# Shaping a nanobody against the toxin HigB-2

The target was the bacterial toxin HigB-2: MEFIETPTFTCMITALLADDEYLGLQTVLVQDPSCGDVIKNGGGIRKMRYAAQGRGKSGGIRVIYYWIKDEHQIYTLVAYPKARKDTLSDREVAILREFVKEL

The starting nanobody was: QWQLVESGGGLVQAGGSLRLSCTASGFSISTYDAGWYRQTAGNEREWVAWIDRRDTTKYADSVKGRFTISRDNAKNTVYLQMNSLKPEDTAVYYCAADRRRSSGGFRRTYWGQGTPVTVSS

In silico complex, binder last:
């Protein structure tokens, strides 16, 4: 499995998780790349929820990613605290859809 | 085009030893941080050992003094020497290689498929 982080994702995830917690997130996706829900009209982008051990329920984050099964690739696109934001806007989804369309 | 291939897993008795190997192809391990992660049957996920590109090592408390991570850049390979194995070391072991910055600004991380290790009592 190859993970490719957008620069935006790298900035966001570094602020949200310690390196060992982020490693744990990646192992969830290695085991089950389909674990995230497909986002309607997103061109195949998915959203998953992740909470590192010991952070409790309010410490959870959302991760938006795109899985290319045949290439064994996961593009990690954005991350944000769940408490701050529940769903992406239609505008945000459209931006990500256009990005993954070029992949 | 890129591969990260793990080997050396298997069944071993408690107190025994195994050496895991993780060989990269399509990229040079010398420019990457690398390490091992494990997942037990109980869905417990644990970072095991890490080695940066300067050969600085870090270990989880559960394996300190028993496990040794090393890298051979000429063979493009990362090793995990596991000694004094215990039944709680039973897990699927994953190799990872992580480059915090690559050309073009995208961070890349490679994961192997995992190699199972079973330690019997």
């Amino acid at each position: 499995m190859e993970f490719i982080e957008t620069p935006t994702f790298t900035c966001m995830i570094t602020a949200l998780l310690a390196d060992d917690e982020y490693l744990g997130l990646q192992t969830v996706l290695v085991q089950d790349p389909s674990c995230g829900d497909v986002i309607k009209n997103g061109g195949g982008i998915r959203k998953m929820r992740y909470a590192a051990q010991g952070r409790g329920k309010s410490g959870g984050i959302r991760v938006i990613y795109y899985w290319i099964k045949d290439e064994h690739q996961i593009y990690t696109l954005v991350a944000y605290p769940k408490a701050r934001k529940d769903t992406l806007s239609d505008r945000e989804v459209a931006i990500l859809r256009e990005f993954v369309k070029e992949l | 085009q890129w591969q990260l291939v793990e080997s050396g897993g298997g069944l071993v008795q408690a107190g025994g030893s195994l050496r895991l190997s993780c060989t990269a192809s399509g990229f040079s391990i010398s420019t990457y941080d690398a390490g091992w992660y494990r997942q037990t049957a109980g869905n417990e996920r644990e970072w095991v050992a890490w080695i940066d590109r300067r050969d600085t090592t870090k270990y989880a408390d559960s394996v300190k003094g028993r496990f040794t991570i090393s890298r051979d850049n000429a063979k493009n390979t990362v090793y995990l020497q596991m000694n004094s194995l215990k039944p709680e070391d039973t897990a699927v072991y994953y190799c990872a290689a992580d480059r915090r910055r690559s050309s073009g600004g995208f961070r890349r991380t490679y994961w192997g498929q995992g190699t199972p290790v079973t330690v019997s009592s």

Residues are numbered sequentially along each chain, without an antibody numbering scheme. Every structure and every statement about binding here came from prediction, not measurement.

The site combined the target's N-terminal strand, Met1 to Glu5, with nearby helices. The binder's CDR3 ran alongside that strand, and binder Arg107, Thr109 and framework Trp111 made backbone hydrogen bonds to target Glu5, Phe3 and Met1, respectively. Binder Phe106 lay against target Ile4, Thr6, Pro7 and Phe99, while binder Arg100, Arg107 and Arg108 formed salt bridges with target Asp19, Glu5 and Glu2. Framework side chains covered the target helix from Leu23 to Val30. Each design was made from the best one so far, called the parent sequence.

## Design 1

With Ser102 to Glu in place, the binder was predicted to roughly match the parent sequence. Neither side chain at this CDR3 position held a contact with the target, so the added charge had no obvious partner. The mutation was not kept.

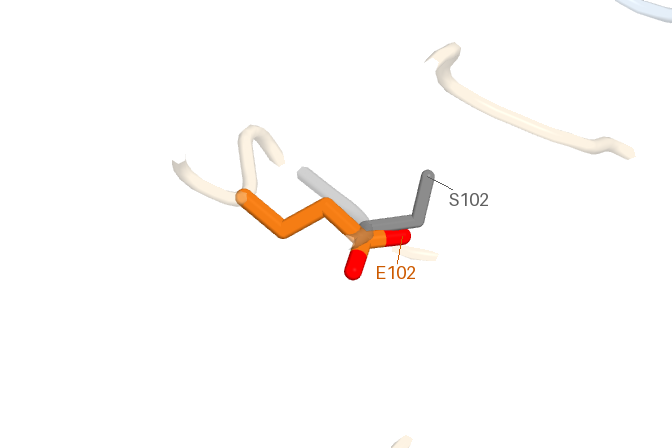
Ser102 to Glu, with the old binder overlaid on the new pose, the old side chain gray and the new one orange; target residues, blue in close-ups, are too distant to appear. In every panel, a dashed line is a polar contact in that particular model; only those that persist from model to model count as bonds in the text.

## Design 2

The variant carrying Gly105 to Glu, Phe106 to Tyr, Arg107 to Lys and Arg108 to Met was modelled as a much weaker binder and was dropped. The mutated stretch could no longer be placed reliably, so its new contacts were unknown. Removing the arginine paired with target Glu2 while adding an acid near an acidic strand may have contributed.

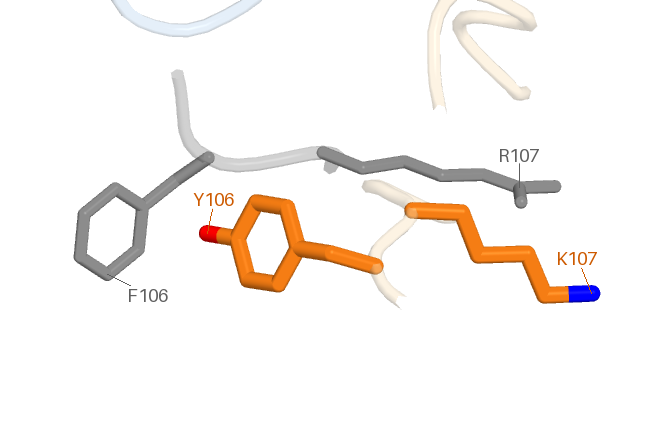
Phe106 to Tyr and Arg107 to Lys, with the old binder overlaid on the new pose and no target residue near enough to draw.

## Design 3

Set against the parent sequence, Phe106 to Pro, Arg107 to Phe, Thr109 to Arg and Tyr110 to Leu gave inferior predicted binding. The backbone bonds from positions 107 and 109 survived, but proline reached only target Ile4. The pose shifted, and the salt bridges to target Glu5 and Asp19 disappeared, along with the tyrosine's hydrogen bond to Glu2. Strand pairing apparently needed side-chain support, and the parent stayed.

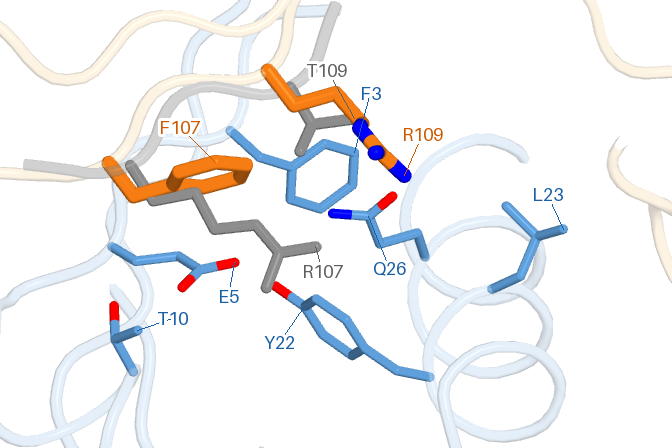
Arg107 to Phe and Thr109 to Arg, with target Phe3, Glu5, Thr10 and Gln26.

## Design 4

For Asp98 to Leu with Arg99 to Gln, computed affinity was much higher, and this became the parent sequence. Neither original CDR3 residue had a stable contact, and of the new pair only Leu98 grazed the target, at Glu5. Elsewhere, binder Thr109 gained a hydrogen bond to target Gln26 and binder Arg107 reached target Thr10, although binder Trp111 left target Leu23. Removing an acid near an acidic surface plausibly helped, but the two mutations were never separated.

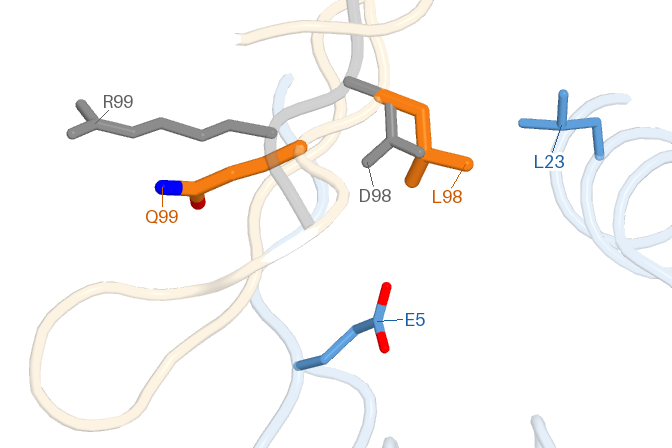
Asp98 to Leu and Arg99 to Gln, with target Glu5 and Leu23.

## Design 5

Applying Arg100 to Glu, Gly105 to Arg, Arg107 to Tyr and Thr109 to Asn yielded a looser binder in the model, and it was set aside. The original arginines' salt bridges to target Asp19 and Glu5 were lost, and Asn109 hydrogen-bonded to target Glu5 instead of Gln26. New contacts, including a bridge from binder Arg101 to target Glu5, seemingly did not make up the difference.

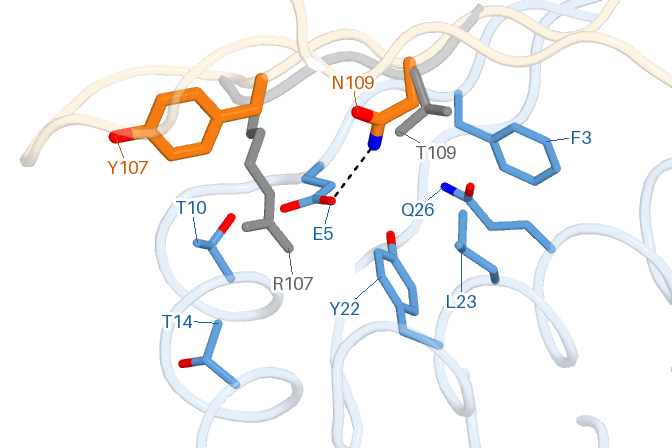
Arg107 to Tyr and Thr109 to Asn, with target Phe3, Glu5, Thr10 and Gln26.

## Design 6

After Arg100 to Lys and Ser102 to Glu, predicted binding was essentially unchanged. Lys100 did not maintain the salt bridge to target Asp19, and Glu102 again found no partner. That bridge therefore appeared dispensable. The parent sequence was retained.

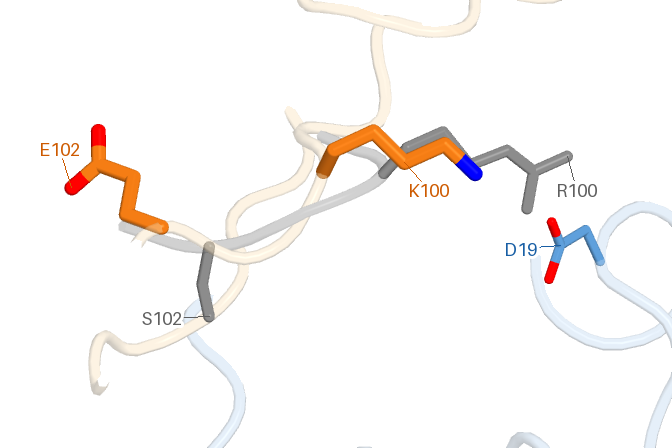
Arg100 to Lys and Ser102 to Glu, with target Asp19.

## Design 7

With Thr56 to Ser, Gln99 to Glu, Arg100 to Lys and Gly105 to Arg, the binder was computed to be about level with the parent sequence. This time Lys100 did bridge to target Asp19, with no evident benefit. Positions 56 and 99 stayed out of the interface, and Arg105 only brushed target Pro7. None was carried forward.

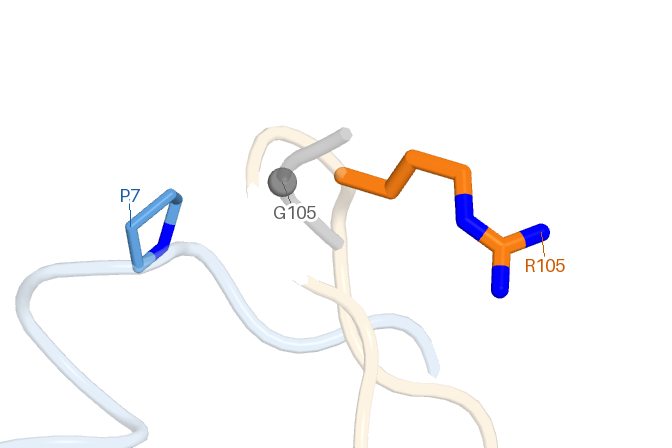
Gly105 to Arg beside target Pro7.

## Design 8

On its own, Gly105 to Arg made a binder predicted to be about as effective as the parent, which stayed. Glycine had skimmed target Glu5 and Pro7, and arginine skimmed only Pro7, suggesting room for a long side chain at this rim. A new hydrogen bond from binder Gln39 to target Gln31 brought no clear gain.

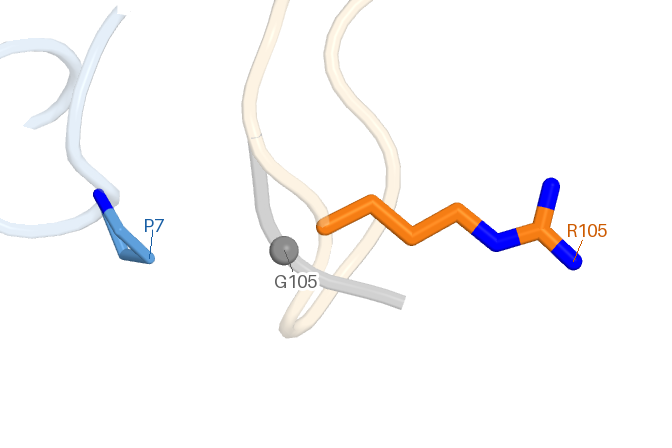
The single mutation Gly105 to Arg, with target Pro7.

## Design 9

Compared with the parent sequence, Trp50 to Leu, Arg100 to Phe, Gly105 to Leu and Arg107 to Gln gave far inferior modelled binding and were discarded. In CDR2, Leu50 still met target Leu23, and Gln107 preserved the backbone bond and packing, but the salt bridges to target Asp19 and Glu5 were gone. Less positive charge and a smaller side chain at 50 were both possible causes.

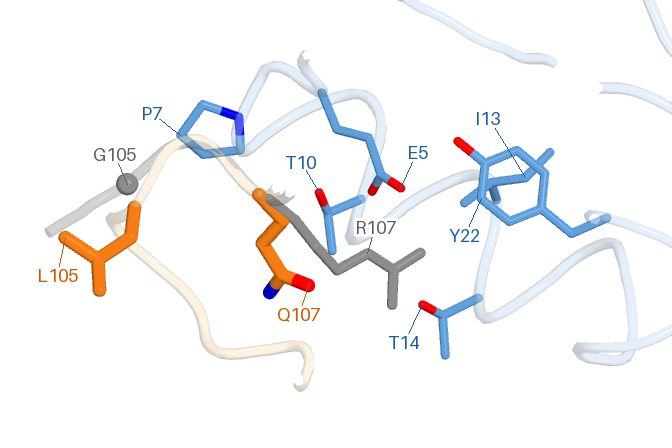
Arg107 to Gln and Gly105 to Leu, with target Glu5, Pro7 and Thr10.

## Design 10

For Arg100 to His, Phe106 to Lys, Arg107 to Lys and Thr109 to Val, expected affinity was much lower, so the parent stayed. Phe106 had spread across target Ile4 to Pro7 and Phe99, whereas lysine, probably a poor match for that largely nonpolar patch, retained only Ile4. Val109 lacked the hydroxyl to bond with target Gln26, and neither His100 nor Lys107 kept a salt bridge.

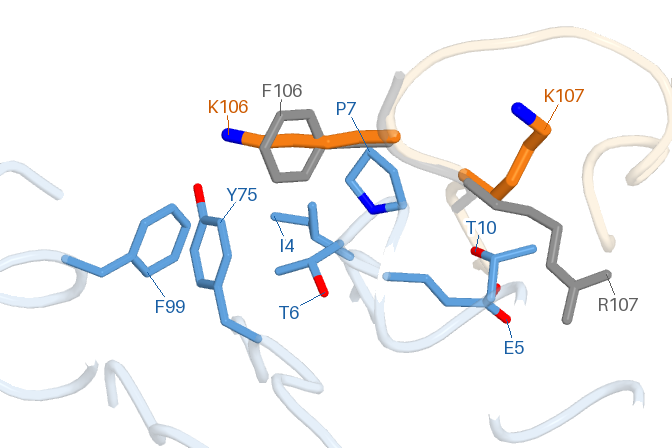
Phe106 to Lys and Arg107 to Lys, with target Ile4, Glu5, Pro7 and Phe99.

## Design 11

Arg107 to Ser and Thr109 to Ile together yielded a much looser predicted binder and were not kept. Both backbone bonds persisted, but serine lost the bridge to target Glu5 and the packing against Thr10. Isoleucine touched more of the target than threonine had, yet gave up the hydrogen bond to target Gln26. Extra packing seemed a poor exchange for these polar contacts.

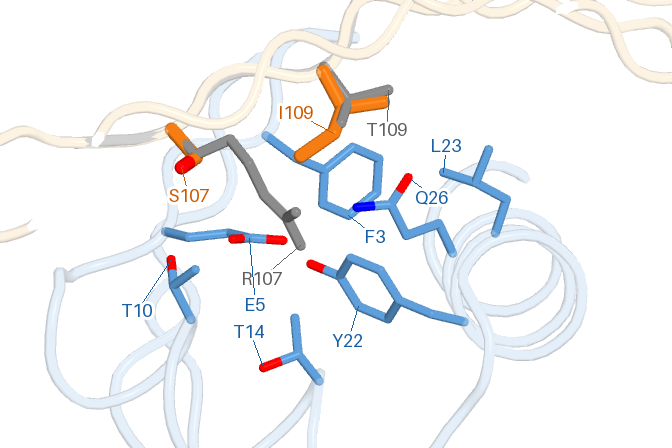
Thr109 to Ile and Arg107 to Ser, with target Phe3, Glu5, Leu23 and Gln26.

## Design 12

After Arg107 to His, computed binding stayed about the same, and the parent was retained. Histidine kept the backbone bond and packing at target Glu5 but lost the salt bridge and the contact with target Thr10. Binder Arg101 picked up target Glu5 and Thr14, perhaps compensating. Arginine at 107 was thus replaceable, which cautioned against blaming earlier losses on its salt bridge alone.

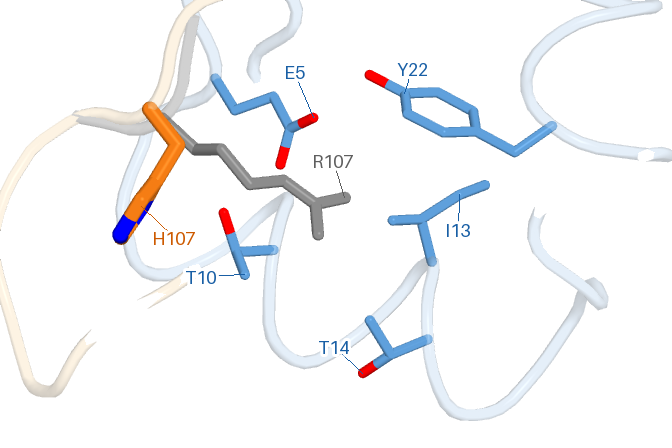
Arg107 to His, with target Glu5, Thr10 and Thr14.

## Design 13

With Ala34 to Val, Asp52 to Thr, Arg53 to Tyr and Ser103 to Pro, the binder was predicted to outperform the parent sequence, and it took that role. These positions, spread over the three CDRs, had no persistent target contact before or after. Binder Trp111 regained target Leu23, but the contacts otherwise left the gain unexplained. Proline may have stiffened CDR3, though no mutation could be credited individually.

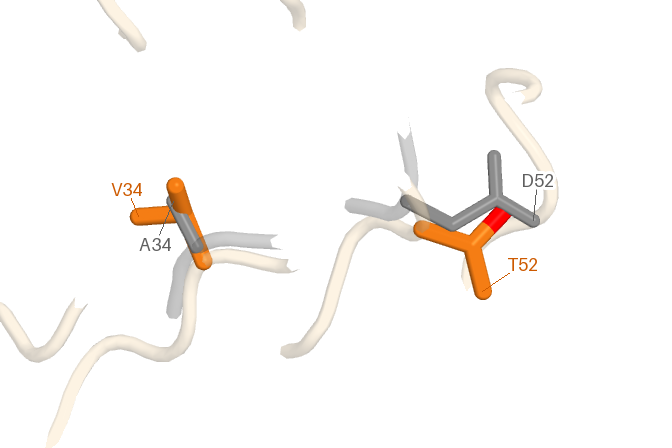
Ala34 to Val and Asp52 to Thr, with no target residue near enough to draw.

## Design 14

The variant with Trp50 to Leu and Thr109 to Trp was a much weaker binder in the model and was dropped. Position 50 lost its contact with target Leu23. Trp109 spread over target Phe3, Glu5, Tyr22, Leu23 and Gln26, hydrogen-bonding to Glu5 in place of Gln26. The indole may have been too bulky for this junction of strand and helix.

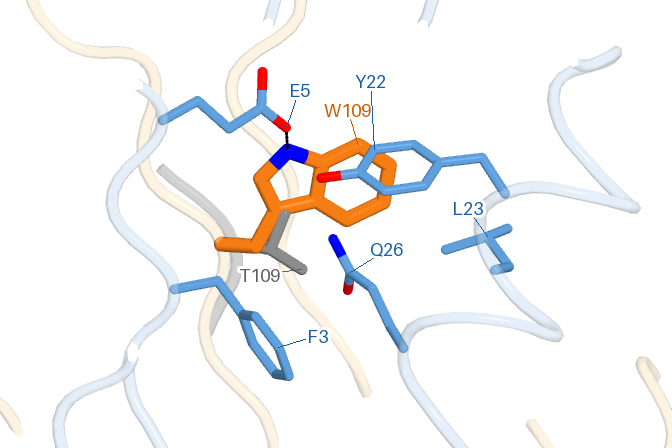
Thr109 to Trp, with target Phe3, Glu5, Tyr22, Leu23 and Gln26.

## Design 15

Against the parent sequence, Trp50 to Met, Gly105 to Tyr, Arg107 to Tyr and Arg108 to Asn showed far inferior predicted binding. Positions 50 and 105 kept their contacts. Tyr107 could not form a salt bridge with target Glu5, while Asn108 lost target Ile4 and offered target Glu2 only a hydrogen bond. Removing both charges facing the acidic strand was a plausible cause, and the parent stayed.

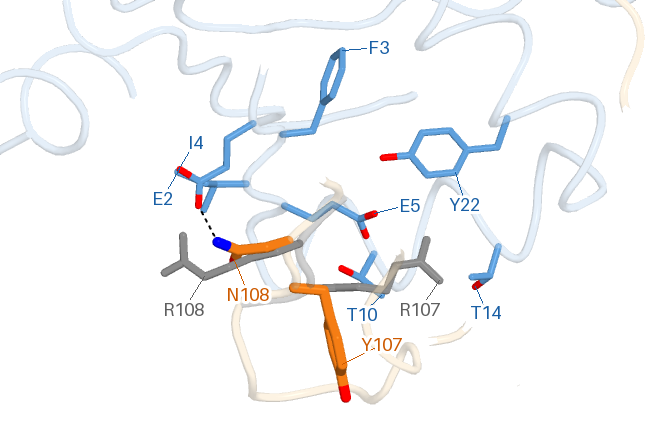
Arg107 to Tyr and Arg108 to Asn, with target Glu2, Ile4 and Glu5.

## Design 16

For Thr56 to Ser alone, modelled affinity was similar to the parent's. This CDR2 position stayed off the target with either side chain. Binder Tyr37 gained a hydrogen bond to the backbone of target Asp20 without a clear benefit, and the mutation was not adopted.

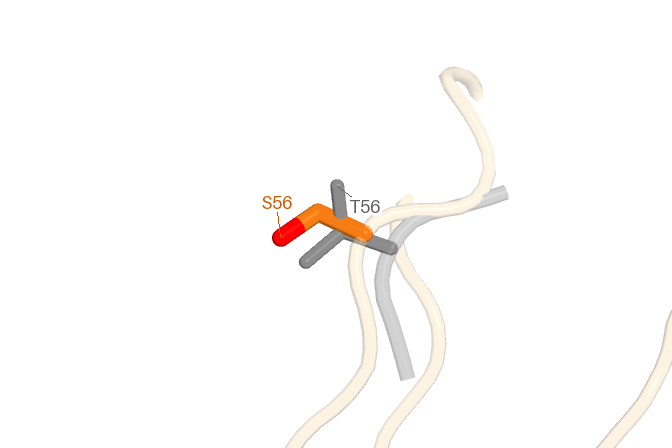
Thr56 to Ser, with no target residue near enough to draw.

## Design 17

Gly105 to Ala yielded a tighter predicted binder, which became the parent sequence. Like glycine, alanine only grazed target Glu5 and Pro7. Farther away, binder Tyr37 and Trp47 engaged target Asp20, and binder Trp50 met target Asp19 as the bridge from binder Arg100 dropped out. Alanine restricts backbone freedom, so it may have steadied the loop just before Phe106, although arginine here had brought no such gain in an earlier parent.

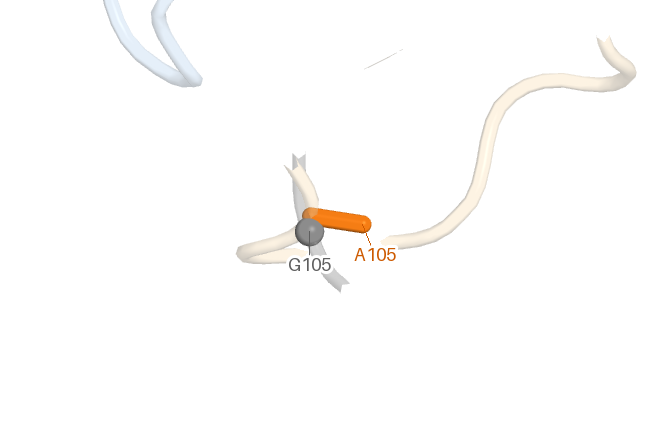
Gly105 to Ala, with no target residue near enough to draw.

## Design 18

After Gly104 to Met and Thr109 to Tyr, predicted binding was greatly reduced, and the parent stayed. Met104 lost glycine's light touch on target Pro7. Tyr109 packed broadly, as tryptophan had, and likewise lacked the hydrogen bond to target Gln26. Binder Arg45 and Trp50 lost target Val30 and Asp19, respectively, suggesting a disturbed fit along the helix. Replacing the loop glycine could also have mattered.

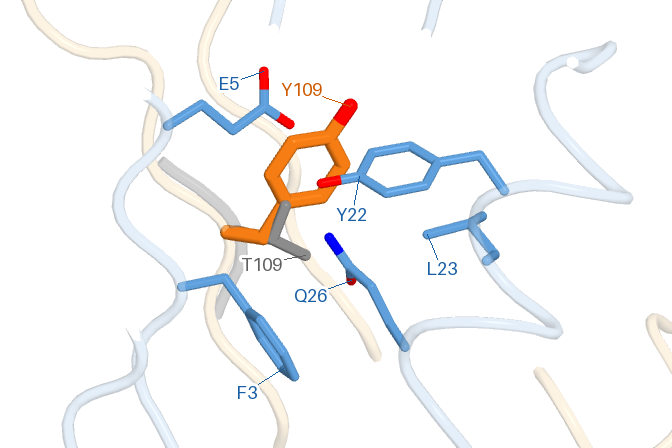
Thr109 to Tyr, with target Phe3, Glu5, Tyr22, Leu23 and Gln26.

## Design 19

With Thr56 to Ser, Pro103 to Arg, Ala105 to Leu and Thr109 to Ile, the binder was computed to fall far short of the parent sequence and was discarded. Isoleucine again forfeited the hydrogen bond to target Gln26, and binder Tyr37 and Arg45 lost target Thr27 and Val30, respectively. The proline and alanine that may have steadied CDR3 were also removed, so the cause could have been shared.

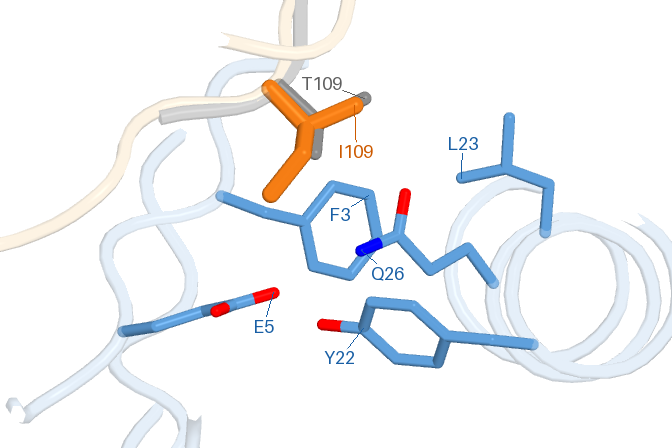
Thr109 to Ile, with target Phe3, Glu5 and Gln26.

## The final design and what the target wants

The best design was Design 17: QWQLVESGGGLVQAGGSLRLSCTASGFSISTYDVGWYRQTAGNEREWVAWITYRDTTKYADSVKGRFTISRDNAKNTVYLQMNSLKPEDTAVYYCAALQRRSPGAFRRTYWGQGTPVTVSS

It carried Ala34 to Val, Asp52 to Thr, Arg53 to Tyr, Asp98 to Leu, Arg99 to Gln, Ser103 to Pro and Gly105 to Ala. Its predicted binding was far better than the starting nanobody's, and its interface was modelled with confidence.

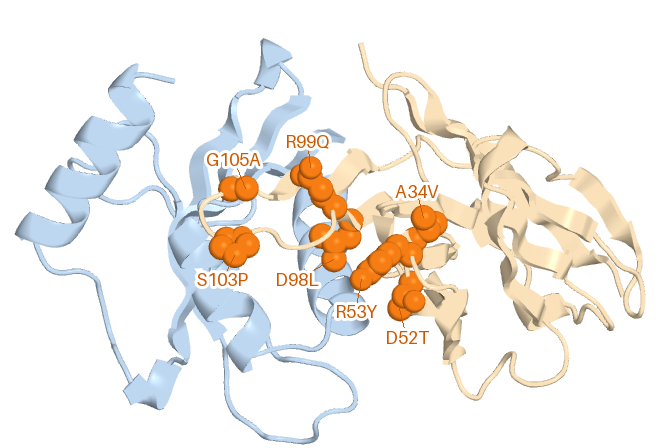
The final complex, with the target pale blue, the binder pale orange and side chains that differ from the start as orange spheres.

The predictions favored a binder that paired its backbone with the target's N-terminal strand through positions 107, 109 and 111, with Trp111 also covering target Phe3 and the adjoining helix. They favored Phe106 against target Ile4, Pro7 and Phe99, Arg108 opposite target Glu2, and arginine or histidine at 107 beside target Glu5. At 109 they favored a small threonine able to hydrogen-bond to target Gln26. Every design replacing 106, 108 or 109 fared worse, although none changed those positions alone.

Around that core, the preferred model placed binder Trp50 and Leu98 against target Asp19 and Leu23, with Tyr37, Arg45 and Trp47 of the framework along the same helix. Alanine at 105 was the only gain traced to a single mutation, while binder positions 56, 100 and 102 tolerated some change. The predictions argued against stripping positive charge from the segment facing the acidic strand, giving up the ring at 106, or trading the hydrogen bond at 109 for bulk, even when the larger side chain touched more of the target.